Designing a minibinder for a bacterial DUF3010 domain-containing protein

A glycine in a helix, with no side chain to cover the backbone, marks the site on this bacterial DUF3010 domain-containing protein. Small residues lie beside it and lysines surround it. The binder is a 70-residue miniprotein that meets the site with two helices and its acidic loops. All structures and binding outcomes here come from computer prediction, not from measurement.

Target sequence: MPKVCGIELKGSEAILAIIDADGNGQQYINIEPRKIKIGDDESTNAVLSFYESFKSYVTNNHIEVVVVKKRKKNGSMSGGGVSFKLEALIQLNGTAEVVFVSGQGIAASHKKDNFELPEGINKYQEAAFMSACLYLRKNKGALYL

Starting binder: QEEEEDDEEDRELMREFERKFRRYARRFKRRHARENPGSGLSDDEIDEMAFDEFYERWINGDDDDEEEEQ

The two are predicted to dock like this:
Amino acid sequence: MPKVCGIELKGSEAILAIIDADGNGQQYINIEPRKIKIGDDESTNAVLSFYESFKSYVTNNHIEVVVVKKRKKNGSMSGGGVSFKLEALIQLNGTAEVVFVSGQGIAASHKKDNFELPEGINKYQEAAFMSACLYLRKNKGALYL
Amino acid sequence: QEEEEDDEEDRELMREFERKFRRYARRFKRRHARENPGSGLSDDEIDEMAFDEFYERWINGDDDDEEEEQ
């Protein structure tokens, strides 16, 4: 039963939402922090601090899969350089599998499923939450190969 | 079979989103440039703003501002 963390990278922040997909369904886990920020991304200590904070978050919350909203690398939707640094640091976490979903996929899934945000979640976490939801919908059978 | 049909519905919605967003983003960028000359924001930052704004319209059903447009 995977505990899944959806992530939206926005500016210097990783916005987070955890879903626990157990035998009774999917439950949003209402805990802090709801985002992890990097300070000065040209400071090695700030980069290390973000990395260690994220690793601890994954380990302490027993996260098995991290689902990152994909940022475009070219075209009109290209992300900023700081966000790609955060993406790389997240990929280095060492314990959770990191997968990517597209913003278009999230938008389609949200429209199709008519999801409502769970109690306790902040509005700014919506994309992170929907990223996790999309993953779980598309992969509910993949764990039993 | 059901998974393949479900994937096709998703792809159709993704194409619809992309088509509408592309049109919306062009208007957003022109409006932003007109209203915020010399803002200092990068093209990527403006693109993210456009996406976020359109996404909210999309989920609220306010994503279509043309009734007979192709």

The glycine is the target's Gly103. Every swap is made in the binder, and each round is compared with the current lead, which at first is the starting design.

Round 1. Asp44Ser + Phe51Thr changes two residues of the second helix. Asp44 rests against the target's Ser78 and Gly79, and Phe51 against its Lys69 and Gly103. Predicted affinity is lower, and the swaps are dropped. The model cannot place this variant reliably. Threonine may be too small to cover the glycine as a ring does, although the serine could also contribute.

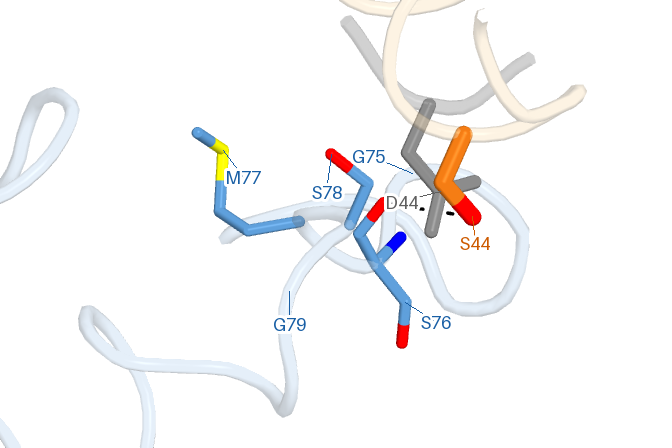
Asp44Ser beside target residues Gly75 to Gly79, with the old side chain gray, the new one orange and the target's residues blue. Only one of the repeated predictions is pictured each time, with dashes for its possible hydrogen bonds; the text follows the consensus of the predictions, so the two can differ.

Round 2. In Asp6Phe + Asp47Glu + Tyr55Phe, loop residue Asp6 starts out salt-bridged to target Lys112. On the second helix, Asp47 grazes target Ser76 and Ser78, while Tyr55 touches target Ala107 and hydrogen-bonds to His110. The combination is predicted to be advantageous and becomes the current lead. The binder shifts, setting Phe6 against the target's Gly105 and Lys138, and Phe55 against its Lys69, Gly103 and Ile106. Glu47 stays peripheral, and binder Asp7 takes over the bridge to target Lys112. Nonpolar rings covering exposed glycines plausibly explain the gain, but no single swap can be credited.

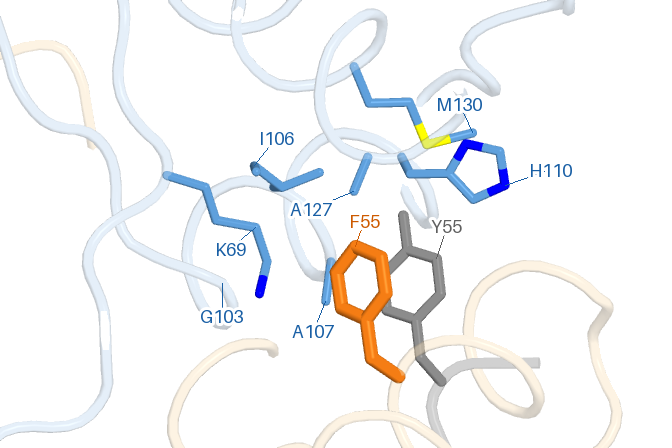
Tyr55Phe among target Lys69, Gly103, Ile106, Ala107 and His110.

Round 3. Glu48Gln + Trp58Phe alters the second helix. Glu48 forms a salt bridge with target Arg71, and Trp58 lies against target Ala107 and Lys111, hydrogen-bonding to the Ala107 backbone. Predicted affinity is about the same, so the lead stays. Gln48 still touches target Arg71 and bonds to the backbone of Lys72. Phe58 keeps the packing but has no ring NH to donate, a loss the glutamine's new bond may offset.

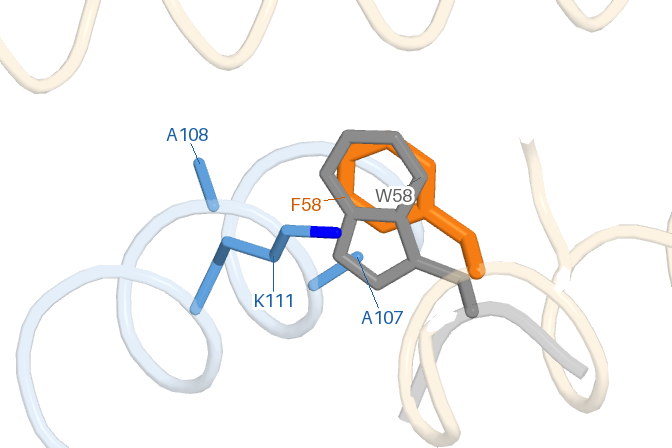
Trp58Phe next to target Ala107, Ala108 and Lys111.

Round 4. Phe51Tyr + Phe55Leu replaces rings one helical turn apart. Phe51 now only brushes target Lys69 and Gly103, whereas Phe55 sits against both and against Ile106. The pair is predicted to be tolerated, without displacing the lead. Tyr51 contacts target Lys72 and Gly103 and hydrogen-bonds to Gln104, while Leu55 covers target Lys69, Gly103 and Ala107. Leucine seems an adequate nonpolar substitute, at least with tyrosine beside it.

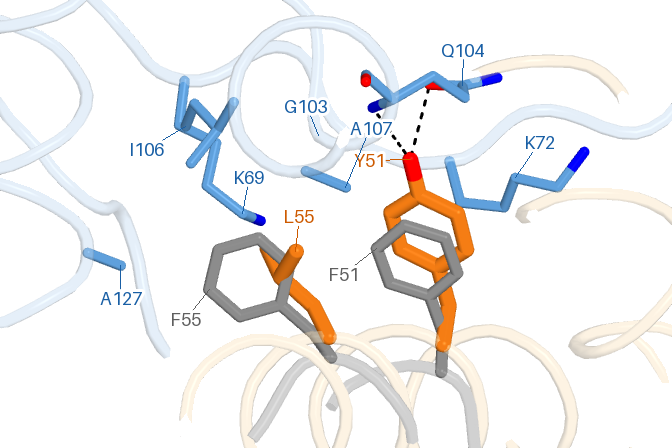
Phe55Leu and Phe51Tyr near target Lys69, Lys72, Gly103, Gln104 and Ala107.

Round 5. Leu13Tyr + Phe17Asn + Glu47Asp reaches into the first helix, where Leu13 meets the target's Ala108, Lys111 and Lys112, and Phe17 its Gln104 and Ala107. Glu47 skims target Lys72 and Asn74. Predicted affinity is far lower, and the variant is discarded. No dependable binding position emerges. Tyrosine may crowd the space at 13, and a small polar asparagine would probably leave target Ala107 poorly covered.

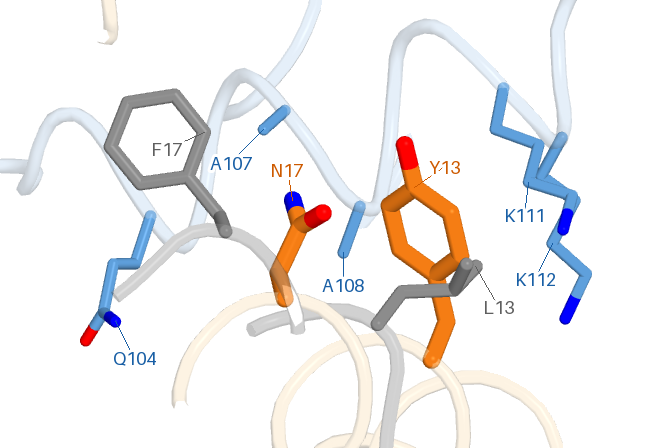
Leu13Tyr and Phe17Asn facing target Gln104, Ala107, Ala108, Lys111 and Lys112.

Round 6. The swaps are Glu5Asp + Glu48Gln + Phe55Val. Glu5, in a loop, touches target Lys138 with a backbone hydrogen bond. Glu48 pairs with target Arg71, and Phe55 covers target Lys69, Gly103 and Ile106. The set is predicted to be severely damaging and is not kept. The modelled complex is too uncertain to read. Since Gln48 appears harmlessly in round 3, valine is a likelier suspect: it is short, and its branching next to the backbone suits helices poorly.

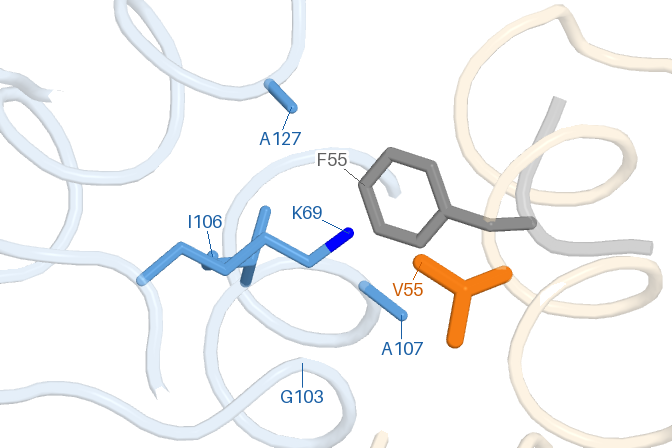
Phe55Val with target Lys69, Gly103, Ile106 and Ala107.

Round 7. Glu3Gln + Met14Arg + Phe55Ile involves a loop residue with no lasting contact, a first-helix methionine against target Gln104 and Gly105, and again the ring over target Gly103. Predicted affinity falls sharply, leaving the lead in place. The model finds no convincing fit. Isoleucine shares valine's branching, and arginine brings positive charge toward a lysine-rich surface, so either could be responsible.

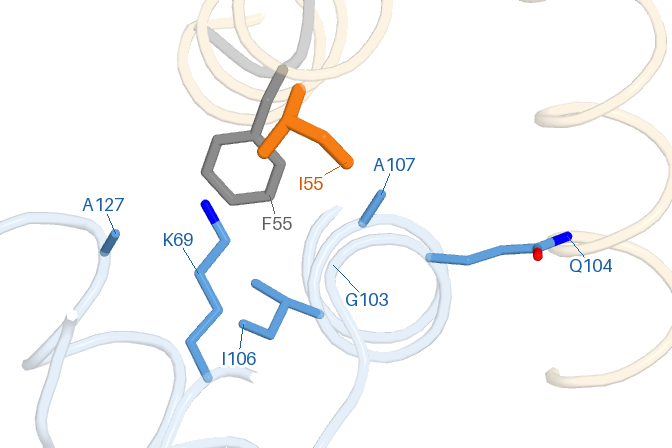
Phe55Ile with target Lys69, Gly103, Gln104, Ile106 and Ala107.

Round 8. Phe6Val + Asp52Glu + Trp58Phe changes the ring on target Gly105 and Lys138, a second-helix acid close to the target's like-charged Glu8, and the tryptophan bonded to target Ala107. Predicted affinity is lower, so none is retained. Val6 loses target Gly105 and hardly reaches Lys138. Glu52 remains near the same negative charge, and Phe58 lacks the hydrogen bond. Reduced coverage at 6 probably matters, perhaps along with that missing bond.

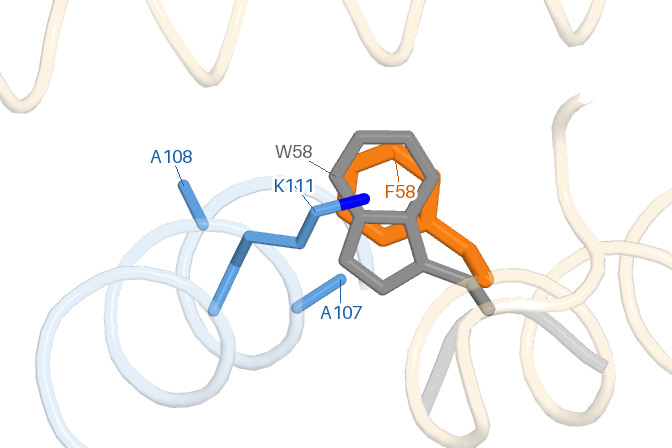
Trp58Phe against target Ala107, Ala108 and Lys111.

Round 9. Leu13Ile + Glu56Tyr edits both helices. Leu13 touches target Ala108, Lys111 and Lys112. Glu56 forms a salt bridge with target Lys123 but also sits near Glu126. Predicted affinity is higher, and this becomes the current lead. Ile13 keeps the leucine's partners, and binder Met14 gains contact with target Ala108. Tyr56 lies against target Ala127 and hydrogen-bonds to Glu8. A neutral ring with a hydroxyl plausibly suits this partly acidic corner better than a carboxylate, though isoleucine may help too.

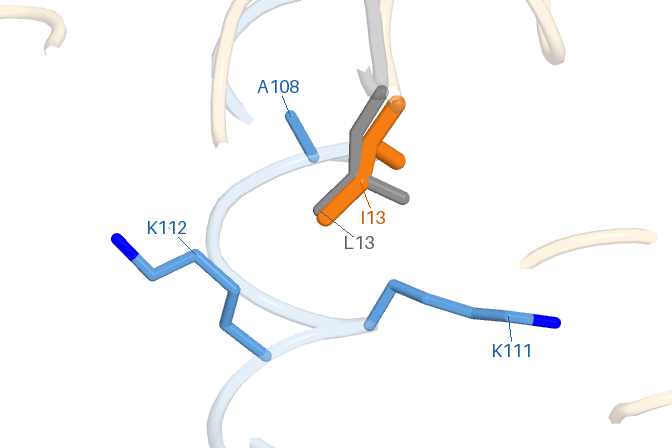
Leu13Ile beside target Ala108, Lys111 and Lys112.

Round 10. Glu48Gln + Trp58Phe is tried on the new lead, where Glu48 still pairs with target Arg71 and Trp58 still bonds to the target's Ala107 backbone. This time the pair is predicted to be damaging, and it is set aside. As before, Gln48 bonds to the backbone of target Lys72 and Phe58 keeps only its packing. Binder Asn60 also loses a hydrogen bond to target Lys123. The contacts do not clearly explain the difference from round 3.

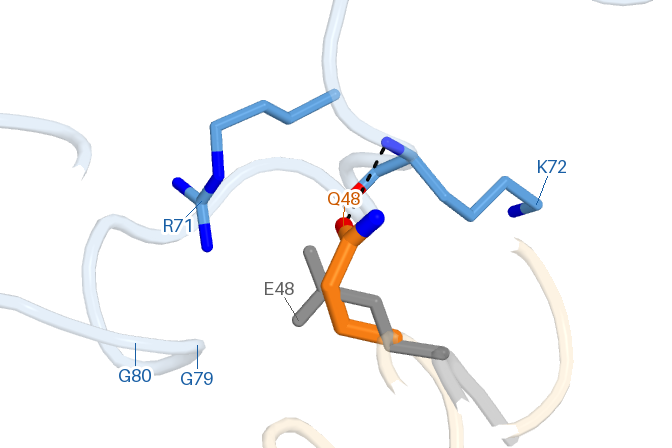
Glu48Gln near target Arg71, Lys72, Gly79 and Gly80.

Round 11. Ile13Met + Phe21Glu + Asn60Phe replaces the isoleucine at target Ala108, Lys111 and Lys112, a first-helix ring against target Lys72, and a second-helix asparagine bonded to target Lys123. Predicted affinity is much lower, and the lead is unchanged. Met13 no longer touches target Lys112, Glu21 finds no regular partner, and binder Tyr56 loses its bond to target Glu8. Phe60 reaches target Leu117 and Glu126, which apparently cannot make up for the weakened first-helix packing.

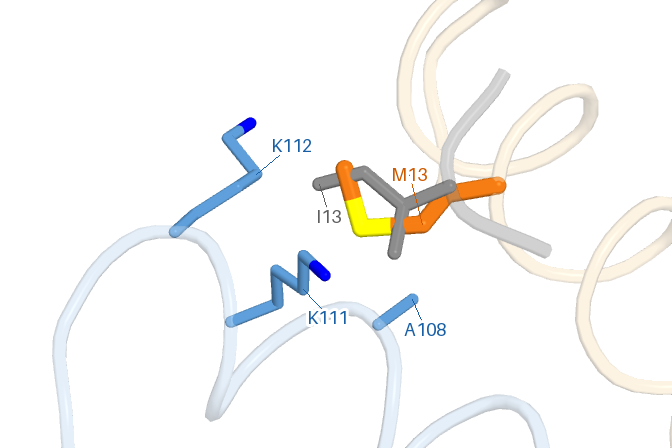
Ile13Met beside target Ala108, Lys111 and Lys112.

Round 12. In Asp44Glu + Phe55His, Asp44 by now has no persistent contact, while Phe55 spans target Lys69, Gly103, Ile106 and Ala127. The change is predicted to be strongly damaging and is rejected. Glu44 stays unengaged. His55 hydrogen-bonds to the target's Gly103 backbone but loses Lys69 and Ala127, and the bond from binder Tyr56 to target Glu8 disappears. A smaller, polar ring seems a poor match for this largely nonpolar patch.

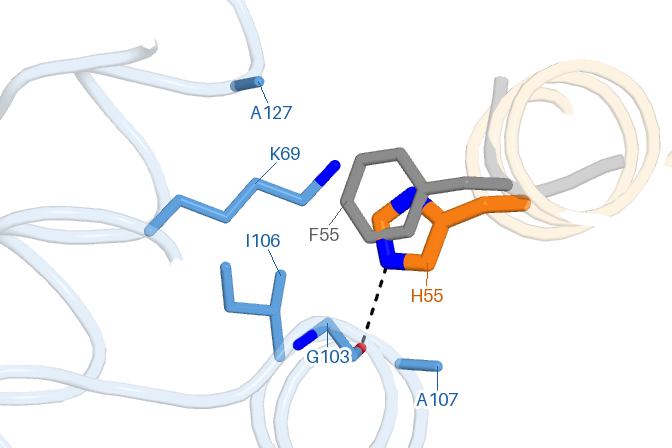
Phe55His among target Lys69, Gly103, Ile106, Ala107 and Ala127.

Round 13. Glu2Arg + Glu48Leu removes two acids: Glu2, hydrogen-bonded to target Ser102 from the opening loop, and Glu48, paired with target Arg71. Predicted affinity is essentially unchanged, and the lead stands. Arg2 only brushes target Asn139, while Leu48 settles against target Lys72 and Gly79. The salt bridge at 48 appears replaceable by packing.

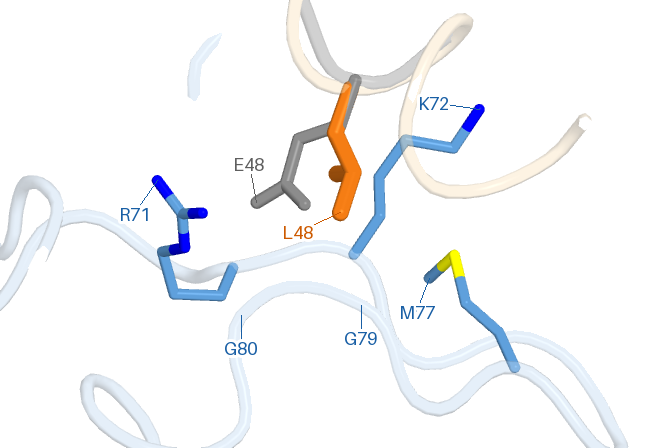
Glu48Leu near target Arg71, Lys72, Met77 and Gly79.

Round 14. Asp44Glu + Glu45Leu + Phe55Gln falls entirely in the second helix. Asp44 is free of the target, Glu45 touches its Ser78, and Phe55 covers the patch around its Gly103. Predicted affinity drops steeply, so the swaps are abandoned. The binder has no trustworthy placement. A polar amide at 55 is a likely cause, in line with the histidine result, although both variants also carry Glu44.

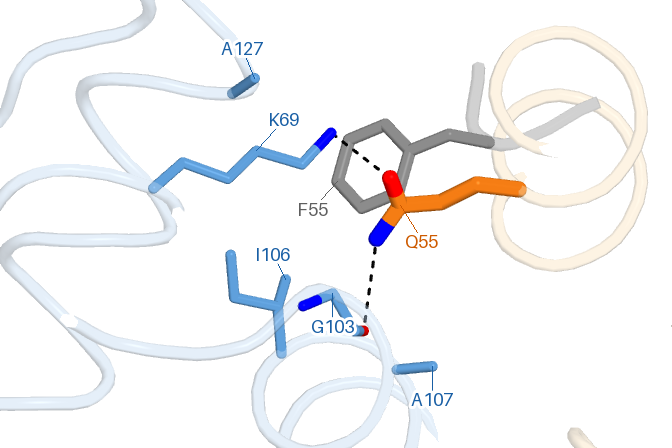
Phe55Gln among target Lys69, Gly103, Ile106, Ala107 and Ala127.

Round 15. Phe51Pro + Phe55Leu changes both rings over target Gly103, with Phe51 also touching target Lys72 and Phe55 target Lys69, Ile106 and Ala127. The pair is predicted to be highly damaging and goes no further. Pro51 makes no lasting contact, and Leu55 touches target Lys69, Ile106 and Ala107 but misses Gly103. Leucine is tolerated alongside Tyr51 in round 4, which points toward proline, a residue that removes the ring and tends to distort helices.

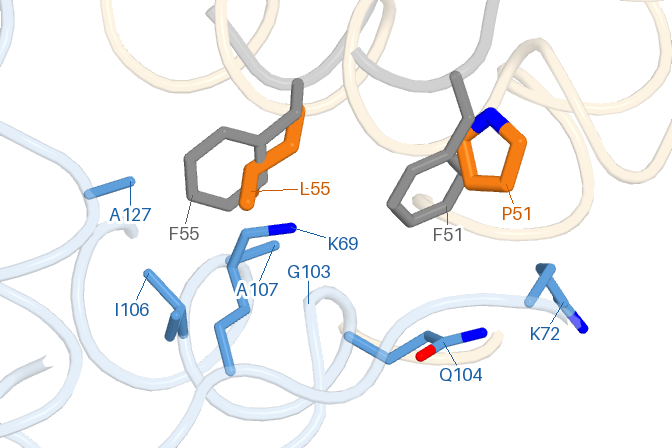
Phe55Leu and Phe51Pro around target Lys69, Lys72, Gly103, Ile106 and Ala107.

Round 16. Ile13Val + Phe21Tyr + Tyr56Glu alters the isoleucine against target Ala108, Lys111 and Lys112, the ring on target Lys72, and the tyrosine at target Glu8 and Ala127. Predicted affinity is lower, and the lead holds. Val13 falls short of target Lys112, while Tyr21 keeps the phenylalanine's contact. Glu56 regains its bridge to target Lys123 but again sits near Glu126. Both the shorter reach at 13 and the lost tyrosine at 56 may contribute.

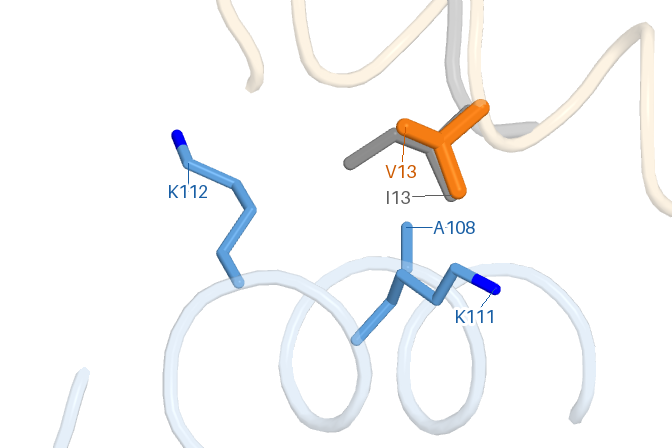
Ile13Val beside target Ala108, Lys111 and Lys112.

Round 17. Glu9Arg + Asp10Glu sits at the start of the first helix. Glu9 leans on target Lys112, and Asp10 forms salt bridges with target Lys112 and Lys138. The pair is predicted to be advantageous and becomes the current lead. Arg9 still touches target Lys112. Glu10 keeps the bridge to target Lys138, lies against Lys112 and adds a hydrogen bond to Ser109. Farther off, binder Asp52 pairs with target Lys10. Glutamate's extra reach offers a plausible explanation, though its effect is not separated from the arginine's.

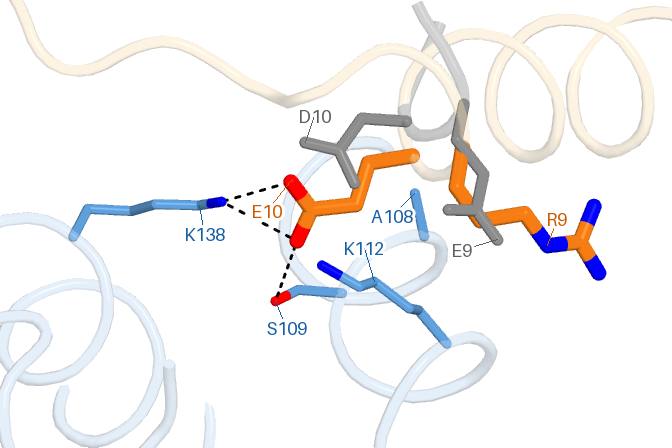
Asp10Glu and Glu9Arg with target Ala108, Ser109, Lys112 and Lys138.

Round 18. Glu48Leu + Asp52Glu acts on Glu48, now against target Lys72 and Ser78, and on Asp52, which pairs with target Lys10 near Glu8. Predicted affinity hardly moves, and the lead is kept. Leu48 touches target Arg71, and Glu52 loses the salt bridge while staying near target Glu8. That bridge seems to add little.

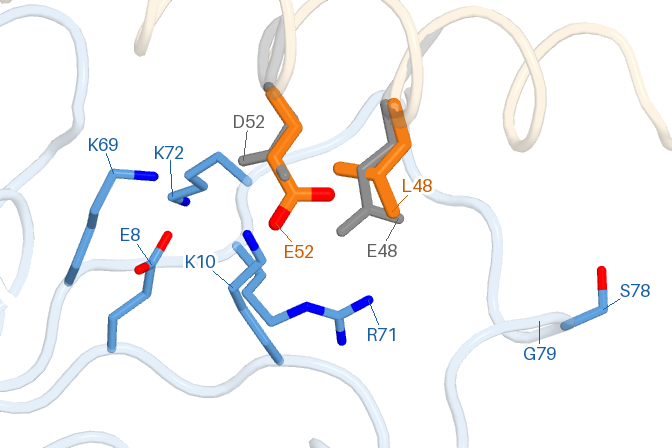
Glu48Leu and Asp52Glu near target Glu8, Lys10, Arg71, Lys72 and Ser78.

Round 19. Glu4Asp + Glu48Val shortens a loop residue touching target Lys138 and the glutamate against target Lys72 and Ser78. Both together are predicted to be tolerated, with no gain over the lead. Asp4 drifts out of contact, and Val48 only skims target Arg71, Lys72 and Gly79. These positions probably contribute little at the edge of the interface.

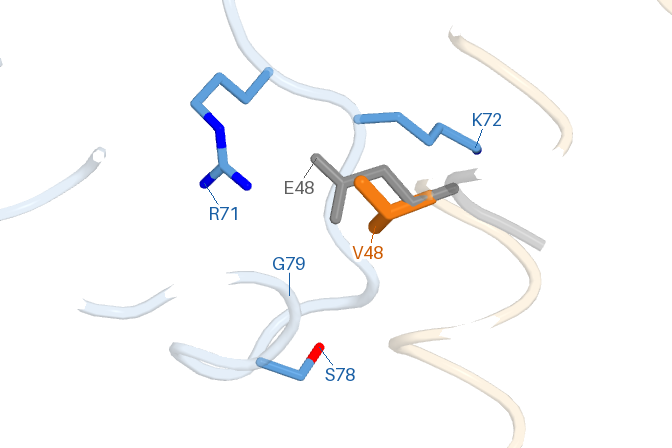
Glu48Val near target Arg71, Lys72, Ser78 and Gly79.

The best design is the lead from round 17, carrying Asp6Phe + Glu9Arg + Asp10Glu + Leu13Ile + Asp47Glu + Tyr55Phe + Glu56Tyr. Its predicted affinity is far higher than the starting design's, and its interface is modelled with confidence.

Final binder: QEEEEFDEREREIMREFERKFRRYARRFKRRHARENPGSGLSDDEIEEMAFDEFFYRWINGDDDDEEEEQ

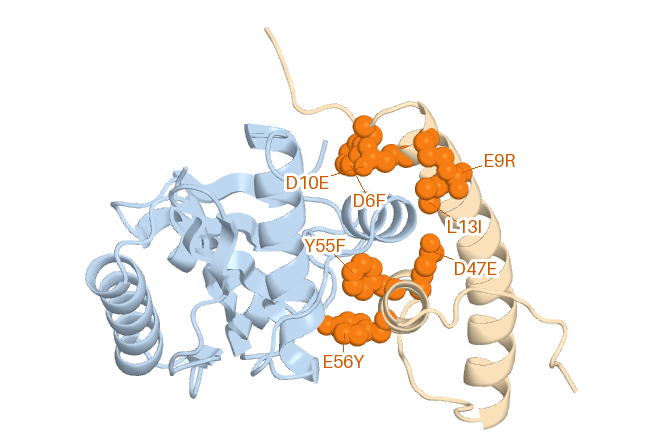
The whole final complex, with the target pale blue, the binder pale orange and the side chains that differ from the start as orange spheres.

The predictions favor nonpolar cover along the target helix from Gly103 to Lys112, although swaps made together leave individual contributions uncertain. Binder position 55 appears central, with phenylalanine spanning target Lys69, Gly103, Ile106, Ala107 and Ala127. Leucine is tolerated there beside Tyr51. Rings are also favored at binder 51 over target Gly103, at 17 against target Gln104 and Ala107, and at 6 over target Gly105. Isoleucine at 13 and methionine at 14 cover target Ala108.

The favored polar contacts come from side chains that also pack: binder Tyr56 bonding to target Glu8, Trp58 to the target's Ala107 backbone, and Glu10 to target Ser109 and Lys138. Binder Asp7 and Asp63 pair with target Lys112 and Lys111 at the rim, while position 48 accepts varied side chains. The predictions argue against polar residues, valine or isoleucine at 55, proline or threonine at 51, shrinking the rings at 6, 17 or 21, and an acid at 56 beside the target's Glu126.